# Design review: a nanobody against an Acinetobacter tetratricopeptide repeat protein

The starting design is a 114-residue nanobody that sits against a largely helical surface of a tetratricopeptide repeat family protein from the Acinetobacter calcoaceticus/baumannii complex. All structures and binding effects described here are computed, not measured.

Target sequence: MTSGEDEKIKQTLAPLIPEIKKVTAKKQREMALMNIYMLSGMYKEAYELNEQQIKEKPLPQRIMFRCTLLEKLNEAKVKIQQCHEASAQLIQTELSKSSSKNDPQYRDAQFVYLTEMYKAGHTDYKAKIQKFIDETKDVASKDKYKSLYDADIESFYGTDSPNYVPESLK

Starting nanobody: QVQLVESGGGLVQAEGSLRLSCLVSGDIFFFALLGWYRQAPGKQREFVARIKGESKIKYADSVRGRFTISKDNSKKTLYLQMGSLQPEDTAVYYCRLLFFRDYWGQGTQVTVSS

Predicted starting complex, target first:
Amino acid sequence: MTSGEDEKIKQTLAPLIPEIKKVTAKKQREMALMNIYMLSGMYKEAYELNEQQIKEKPLPQRIMFRCTLLEKLNEAKVKIQQCHEASAQLIQTELSKSSSKNDPQYRDAQFVYLTEMYKAGHTDYKAKIQKFIDETKDVASKDKYKSLYDADIESFYGTDSPNYVPESLK
Amino acid sequence: QVQLVESGGGLVQAEGSLRLSCLVSGDIFFFALLGWYRQAPGKQREFVARIKGESKIKYADSVRGRFTISKDNSKKTLYLQMGSLQPEDTAVYYCRLLFFRDYWGQGTQVTVSS
């Protein structure tokens, strides 16, 4: 909301970065840096740190965070869609390796795969997401997926959305 | 790895106010879907409010106009400001964080006396 307040936060927190980089405890150092980058609007630095973290361990949440950071950096819509496509492919690869298809987290990853495909420009995936939700029998899980759909998917490509893609570019 | 800790519950008289807090550990706070749910004795857990980003907010009809959800990114804290409390608002209130995985807090008791 207020860019002046973001700038004051940066002026307060950014001077701490050199001392934080000297912290030898890697996990604590990276958490503190990411917090400062995000609070200060230093999204390029956040992106670079997240890329290092993906290289070390490509967790789905780190990959999805990459695409959000590209949006914060105002990257081209095509580049953001390519990010979501790469995210979906990586999630699908990890799902195909899983021997734990009964793991509750497996269905969560399937849902994320579908939503990443939709955000990548595969608009037929909206119906696949809705079917996945409809077929979910566990009440708590169904509520979770519906909440994410209503908040993030329903209007993702609406004409008033920053993600709108004209028909000529599909 | 992600932990949610609720606080701010307690005993309050009808028409009173309370502010619930949920402290989140972890870097996914900034982009997750965050929410409040409640469970009254003998009832199923029900949705109260949710927020994604800075402005995508939804309320249950039963609390619209009385409750306000908000967050403070610098403190990684989700809030629920509860006003005009009634005895039927008595419940354990749970914080929820959803991104890739679904995380729940342990709950905080709110009791509204008549």

Numbering is sequential along each chain and follows no antibody scheme. In the binder's CDR1, F30 lies against target M38 and L39, F31 against target M38, F65, T68 and K72, and L33 against target S147 and L148. CDR2 lysines pair with target D150 and D152. In CDR3, R96 forms a salt bridge with target D143, and L98, F99 and F100 supply hydrophobic contact. Each round modifies the incumbent, the best design so far.

## Round 1: L98->I

L98->I likely favors complex formation, and the variant becomes the incumbent. Both side chains at this CDR3 position rest against target K144 and L148. Branching closer to the backbone may fit better, but the unchanged partners do not explain the gain.

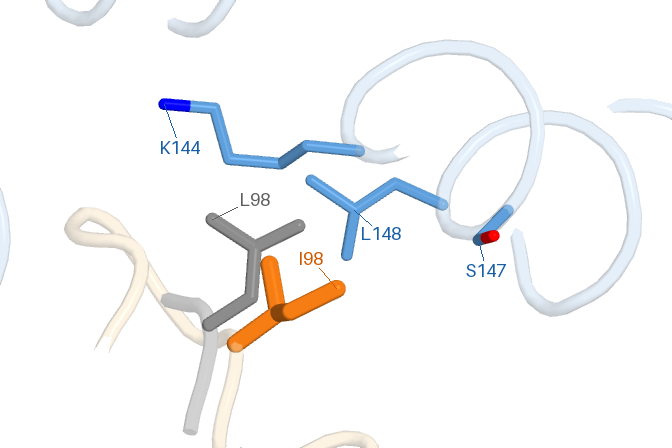
L98->I, with the old side chain in gray, the new one in orange and target K144, S147 and L148 in blue. These views use one predicted model apiece and draw its polar contacts as dashes; a bond that most other predictions lack is treated as absent in the text.

## Round 2: R101->F

After R101->F, the binder is predicted to bind more loosely, so the incumbent stays. The phenyl ring meets target Q105, as the CDR3 arginine does. The substitution gives up a charge and hydrogen-bonding capacity, though the contacts show no clear cause for the decline.

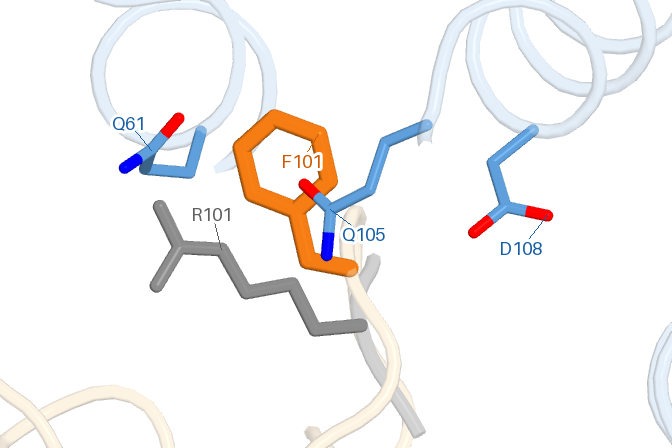
R101->F beside target Q61, Q105 and D108.

## Round 3: R96->G and I98->V

Introduce R96->G and I98->V and what you get is a large decline in predicted binding. In the incumbent's CDR3, R96 pairs with target D143 and leans on K144, which binder I98 also touches. Glycine removes the charged side chain and valine shortens its neighbor. Either could matter, and the variant cannot be placed reliably on the target.

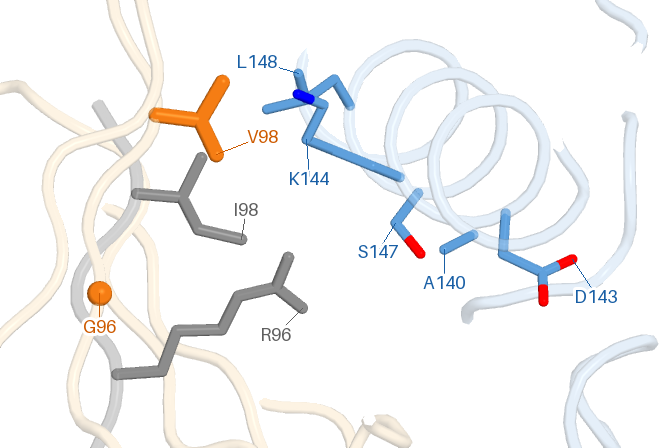
R96->G and I98->V with target D143, K144 and L148.

## Round 4: R96->P and I98->L

For the variant with R96->P and I98->L, the modelled interface binds far worse, and its geometry is uncertain. Proline cannot pair with target D143, and it constrains the backbone at the base of CDR3. Leucine merely restores the starting residue beside target K144 and L148, so proline is the likelier cause, though it is not tested alone.

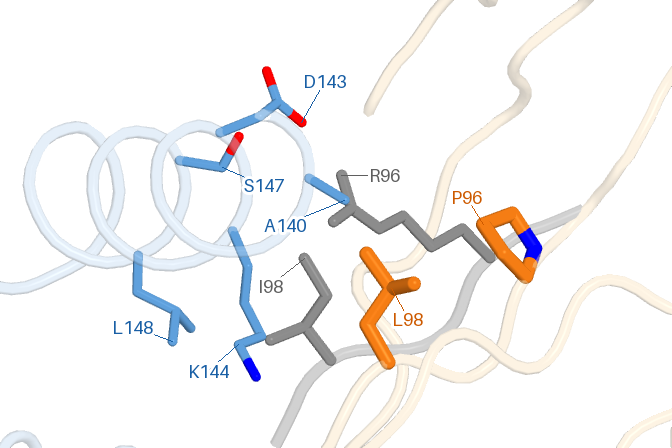
R96->P and I98->L laid onto the incumbent's pose, near target D143, K144 and L148.

## Round 5: L33->N and R96->H

What L33->N and R96->H produce is much weaker predicted binding, with no dependable placement. The incumbent's L33 covers target S147, L148 and A151, a mostly nonpolar patch that may suit an amide poorly. Histidine, shorter than arginine and usually neutral, is unlikely to keep the salt bridge to target D143. The two effects cannot be separated here.

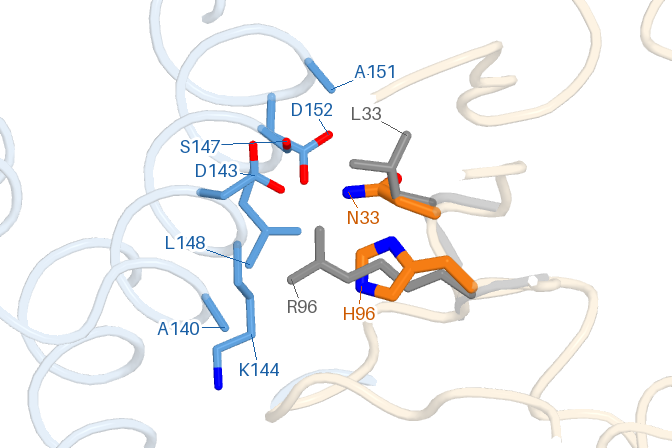
L33->N and R96->H laid onto the incumbent's pose, with target D143, S147, L148 and A151.

## Round 6: F30->Y and R96->H

The binder with F30->Y and R96->H is expected to bind less avidly than the incumbent. In CDR1, Y30 keeps target M38, leaves L39 and hydrogen bonds to N35. H96 has no lasting partner, and binder D102 now sits near the like charge of target D108. Losing the salt bridge plausibly outweighs anything the hydroxyl adds, but the tyrosine's own effect is unknown.

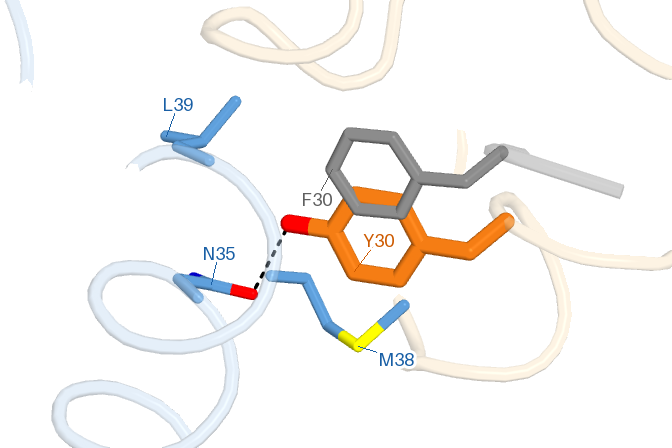
F30->Y beside target N35, M38 and L39.

## Round 7: F31->L

F31->L likely disfavors complex formation. Leucine keeps target F65 and T68 but loses M38 and K72, which the ring also reaches. Elsewhere, binder F30 picks up target N35 and binder K56 hydrogen bonds to target S155. These additions apparently do not compensate for the reduced coverage, and the incumbent stands.

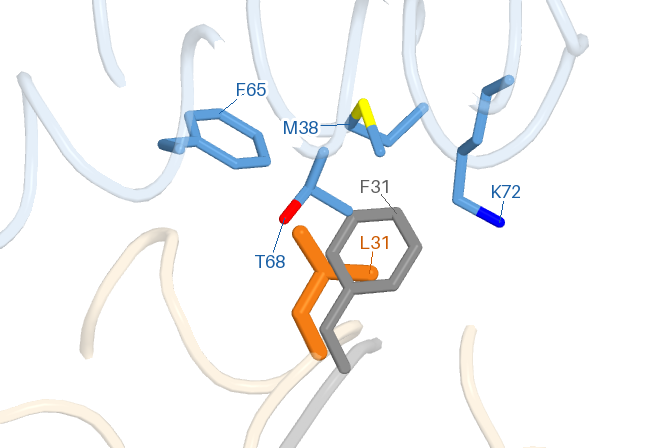
F31->L among target M38, F65, T68 and K72.

## Round 8: L33->V

After L33->V, the binder is predicted to bind far more loosely, and it finds no convincing position on the target. Valine is still hydrophobic, but shorter and branched nearer the backbone. This single change suggests that covering target S147, L148 and A151 depends on leucine's reach or shape.

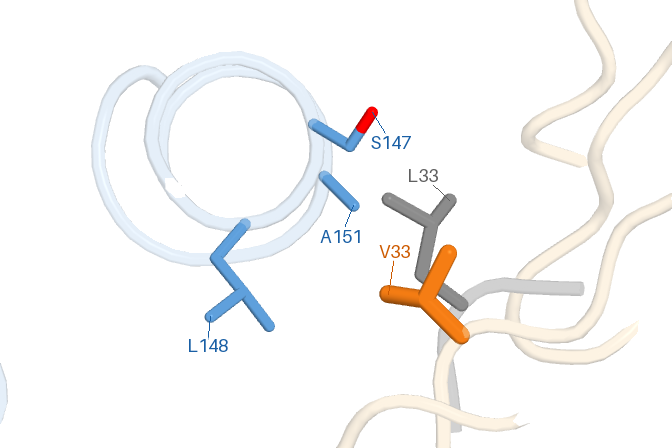
L33->V facing target S147, L148 and A151.

## Round 9: E54->F and D102->N

Introduce E54->F and D102->N and the result is a steep decline in computed binding. In the incumbent, E54 of CDR2 has no consistent partner, while D102 of CDR3 lies against target K144. Removing a negative charge beside that lysine could hurt, as could exposing a phenyl ring, but the variant's placement is too uncertain to tell.

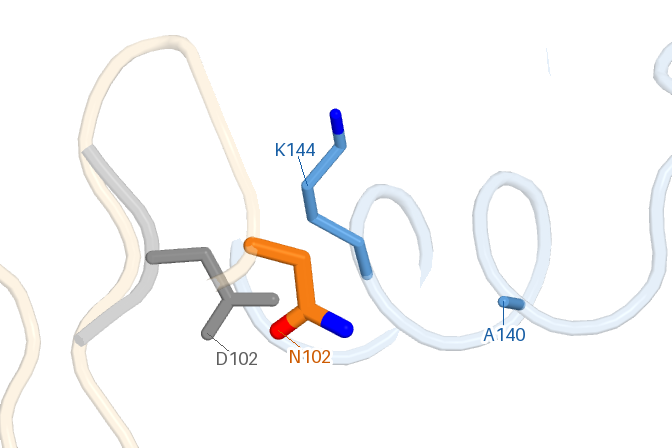
D102->N near target A140 and K144.

## Round 10: L33->N and I98->V

For the variant with L33->N and I98->V, the interface is predicted to bind far worse. Binder L33 and I98 both touch target L148, so making one polar and the other smaller may weaken a shared hydrophobic patch. No trustworthy pose emerges to confirm this.

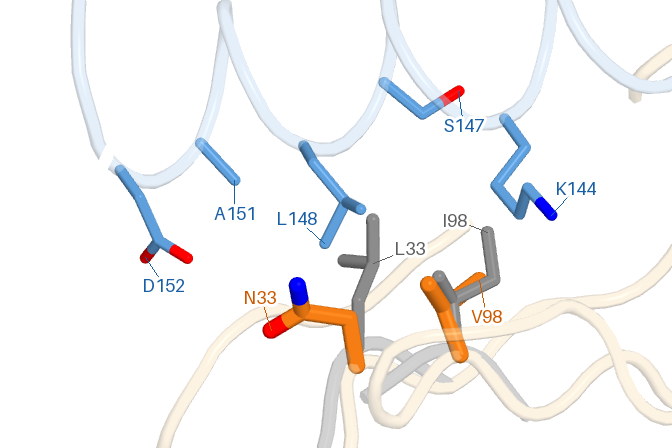
L33->N and I98->V laid onto the incumbent's pose, with target K144, S147, L148 and A151.

## Round 11: I98->Y and F99->M

What I98->Y and F99->M produce is much weaker modelled binding, with the new contacts unresolved. Tyrosine may be too bulky for the space beside target K144 and L148. Methionine replaces the rigid ring against target Q61 and M64 with a flexible chain. Neither is isolated, and the incumbent still carries only L98->I.

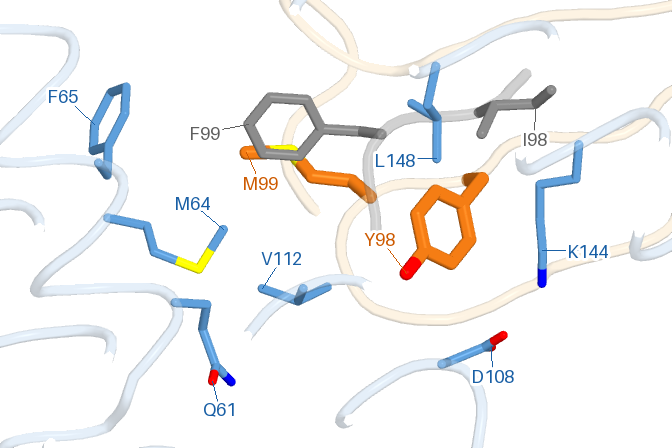
I98->Y and F99->M with target Q61, M64, K144 and L148.

## Round 12: D27->H and F30->D

The binder with D27->H and F30->D is expected to bind far more avidly than the incumbent, and replaces it. Where D27 only grazes target M34 and F65, H27 settles against M34, M38 and F65. Position 30 gives up target M38 and L39, and its aspartate just brushes Y43.

In effect, the ring and the acid trade places within CDR1, and a ring probably suits the methionine-rich surface better than a carboxylate does. Binder K56 also exchanges its hydrogen bond to the target A151 backbone for a salt bridge with D152. In the framework, K76 meets target L39, while D72 approaches the like-charged target E5. Credit belongs to the two substitutions jointly.

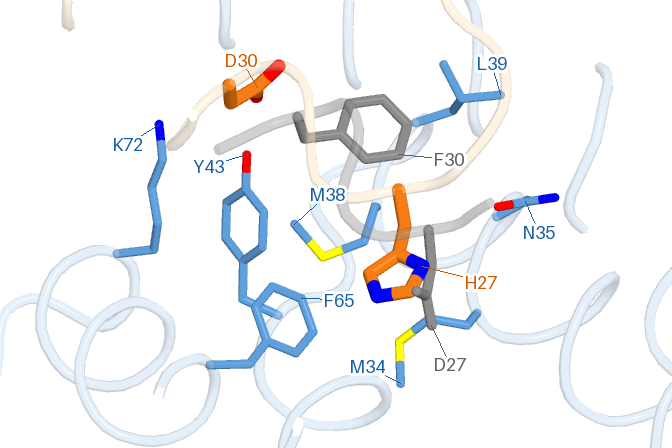
D27->H and F30->D with target M34, M38, L39, Y43 and F65.

## Round 13: K56->R

K56->R likely leaves complex formation about the same, and the incumbent keeps its lysine. Either CDR2 side chain forms a salt bridge with target D152, which suggests that the charge matters more than the group carrying it.

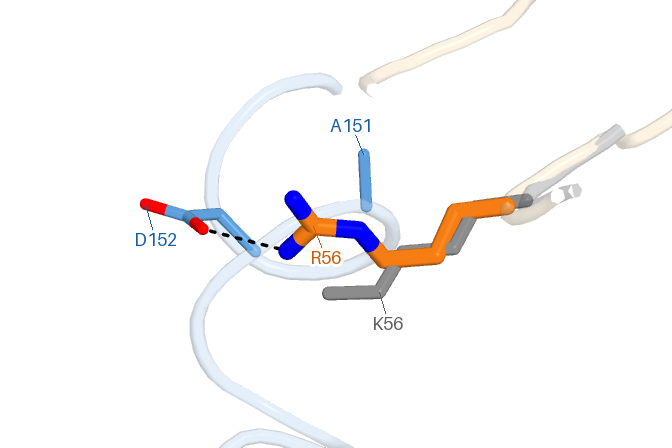
K56->R beside target A151 and D152.

## Round 14: F31->I and R101->F

After F31->I and R101->F, the binder is predicted to bind tighter and becomes the incumbent. I31 holds target F65 and T68 while releasing M38 and K72, and binder D30 gains a salt bridge with that lysine. F101 lies against target Q61 and Q105, whereas R101 only skims Q105 and K144.

R101->F alone loses in round 2, as does a smaller residue at position 31 in round 7. Context may explain the difference: binder H27 now covers target M38, and D30 is available to pair with target K72. Neither substitution is tested alone on this background.

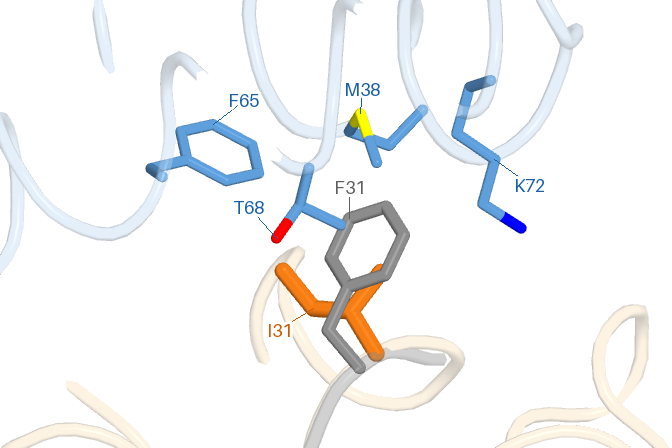
F31->I among target M38, F65, T68 and K72.

## Round 15: L33->V and F99->N

Introduce L33->V and F99->N and predicted binding declines, so neither is kept. V33 retains target A151 but loses S147 and L148, consistent with too short a reach. F99 rests on target M64 and F65, whereas the smaller, polar N99 makes only glancing contact with M64 and L148. Both losses of nonpolar contact could contribute.

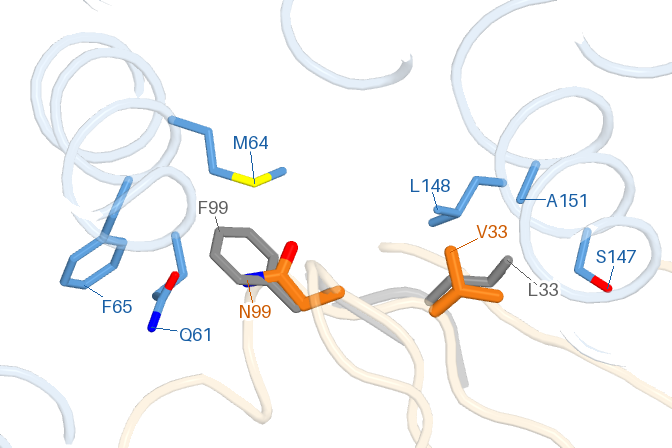
L33->V and F99->N with target M64, F65, S147, L148 and A151.

## The resulting design: D27->H, F30->D, F31->I, L98->I and R101->F

The best design overall comes from round 14. It is predicted to bind far better than the start, and its interface is modelled with confidence.

Final nanobody: QVQLVESGGGLVQAEGSLRLSCLVSGHIFDIALLGWYRQAPGKQREFVARIKGESKIKYADSVRGRFTISKDNSKKTLYLQMGSLQPEDTAVYYCRLIFFFDYWGQGTQVTVSS

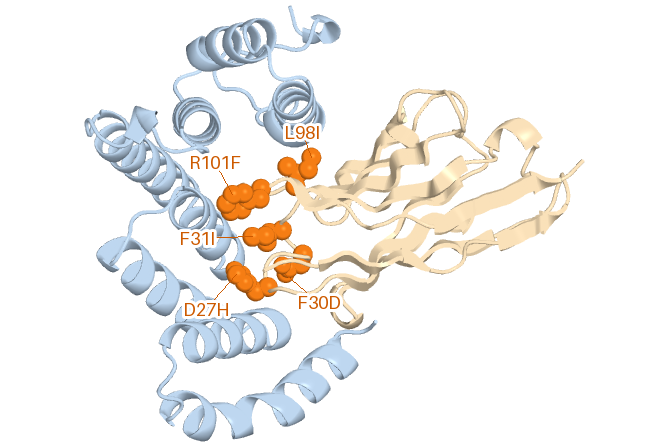
The whole final complex, with the target in pale blue, the binder in pale orange and side chains that differ from the start as orange spheres.

## What this target wants from a binder

In CDR1, the predictions favor a combination: a histidine ring at 27 against target M34, M38 and F65, an acid at 30 paired with target K72, and isoleucine at 31 on target F65 and T68. They also favor leucine at 33 and isoleucine at 98 around target L148, with aromatic residues at 99 to 101 across target Q61, M64, F65 and Q105. The preferences at binder positions 31 and 101 appear to depend on context, and F100 is never varied.

The favored charges complement the target's acids, with binder R96 at target D143 and binder K52 and K56 at target D152. Arginine serves about equally at 56. Every variant lacking R96 fares worse, although each carries a second substitution. On these predictions, avoid replacing that arginine or shortening L33, and be wary of polar residues at 33 or 99, a change of size at 98, and the pairing of E54->F with D102->N.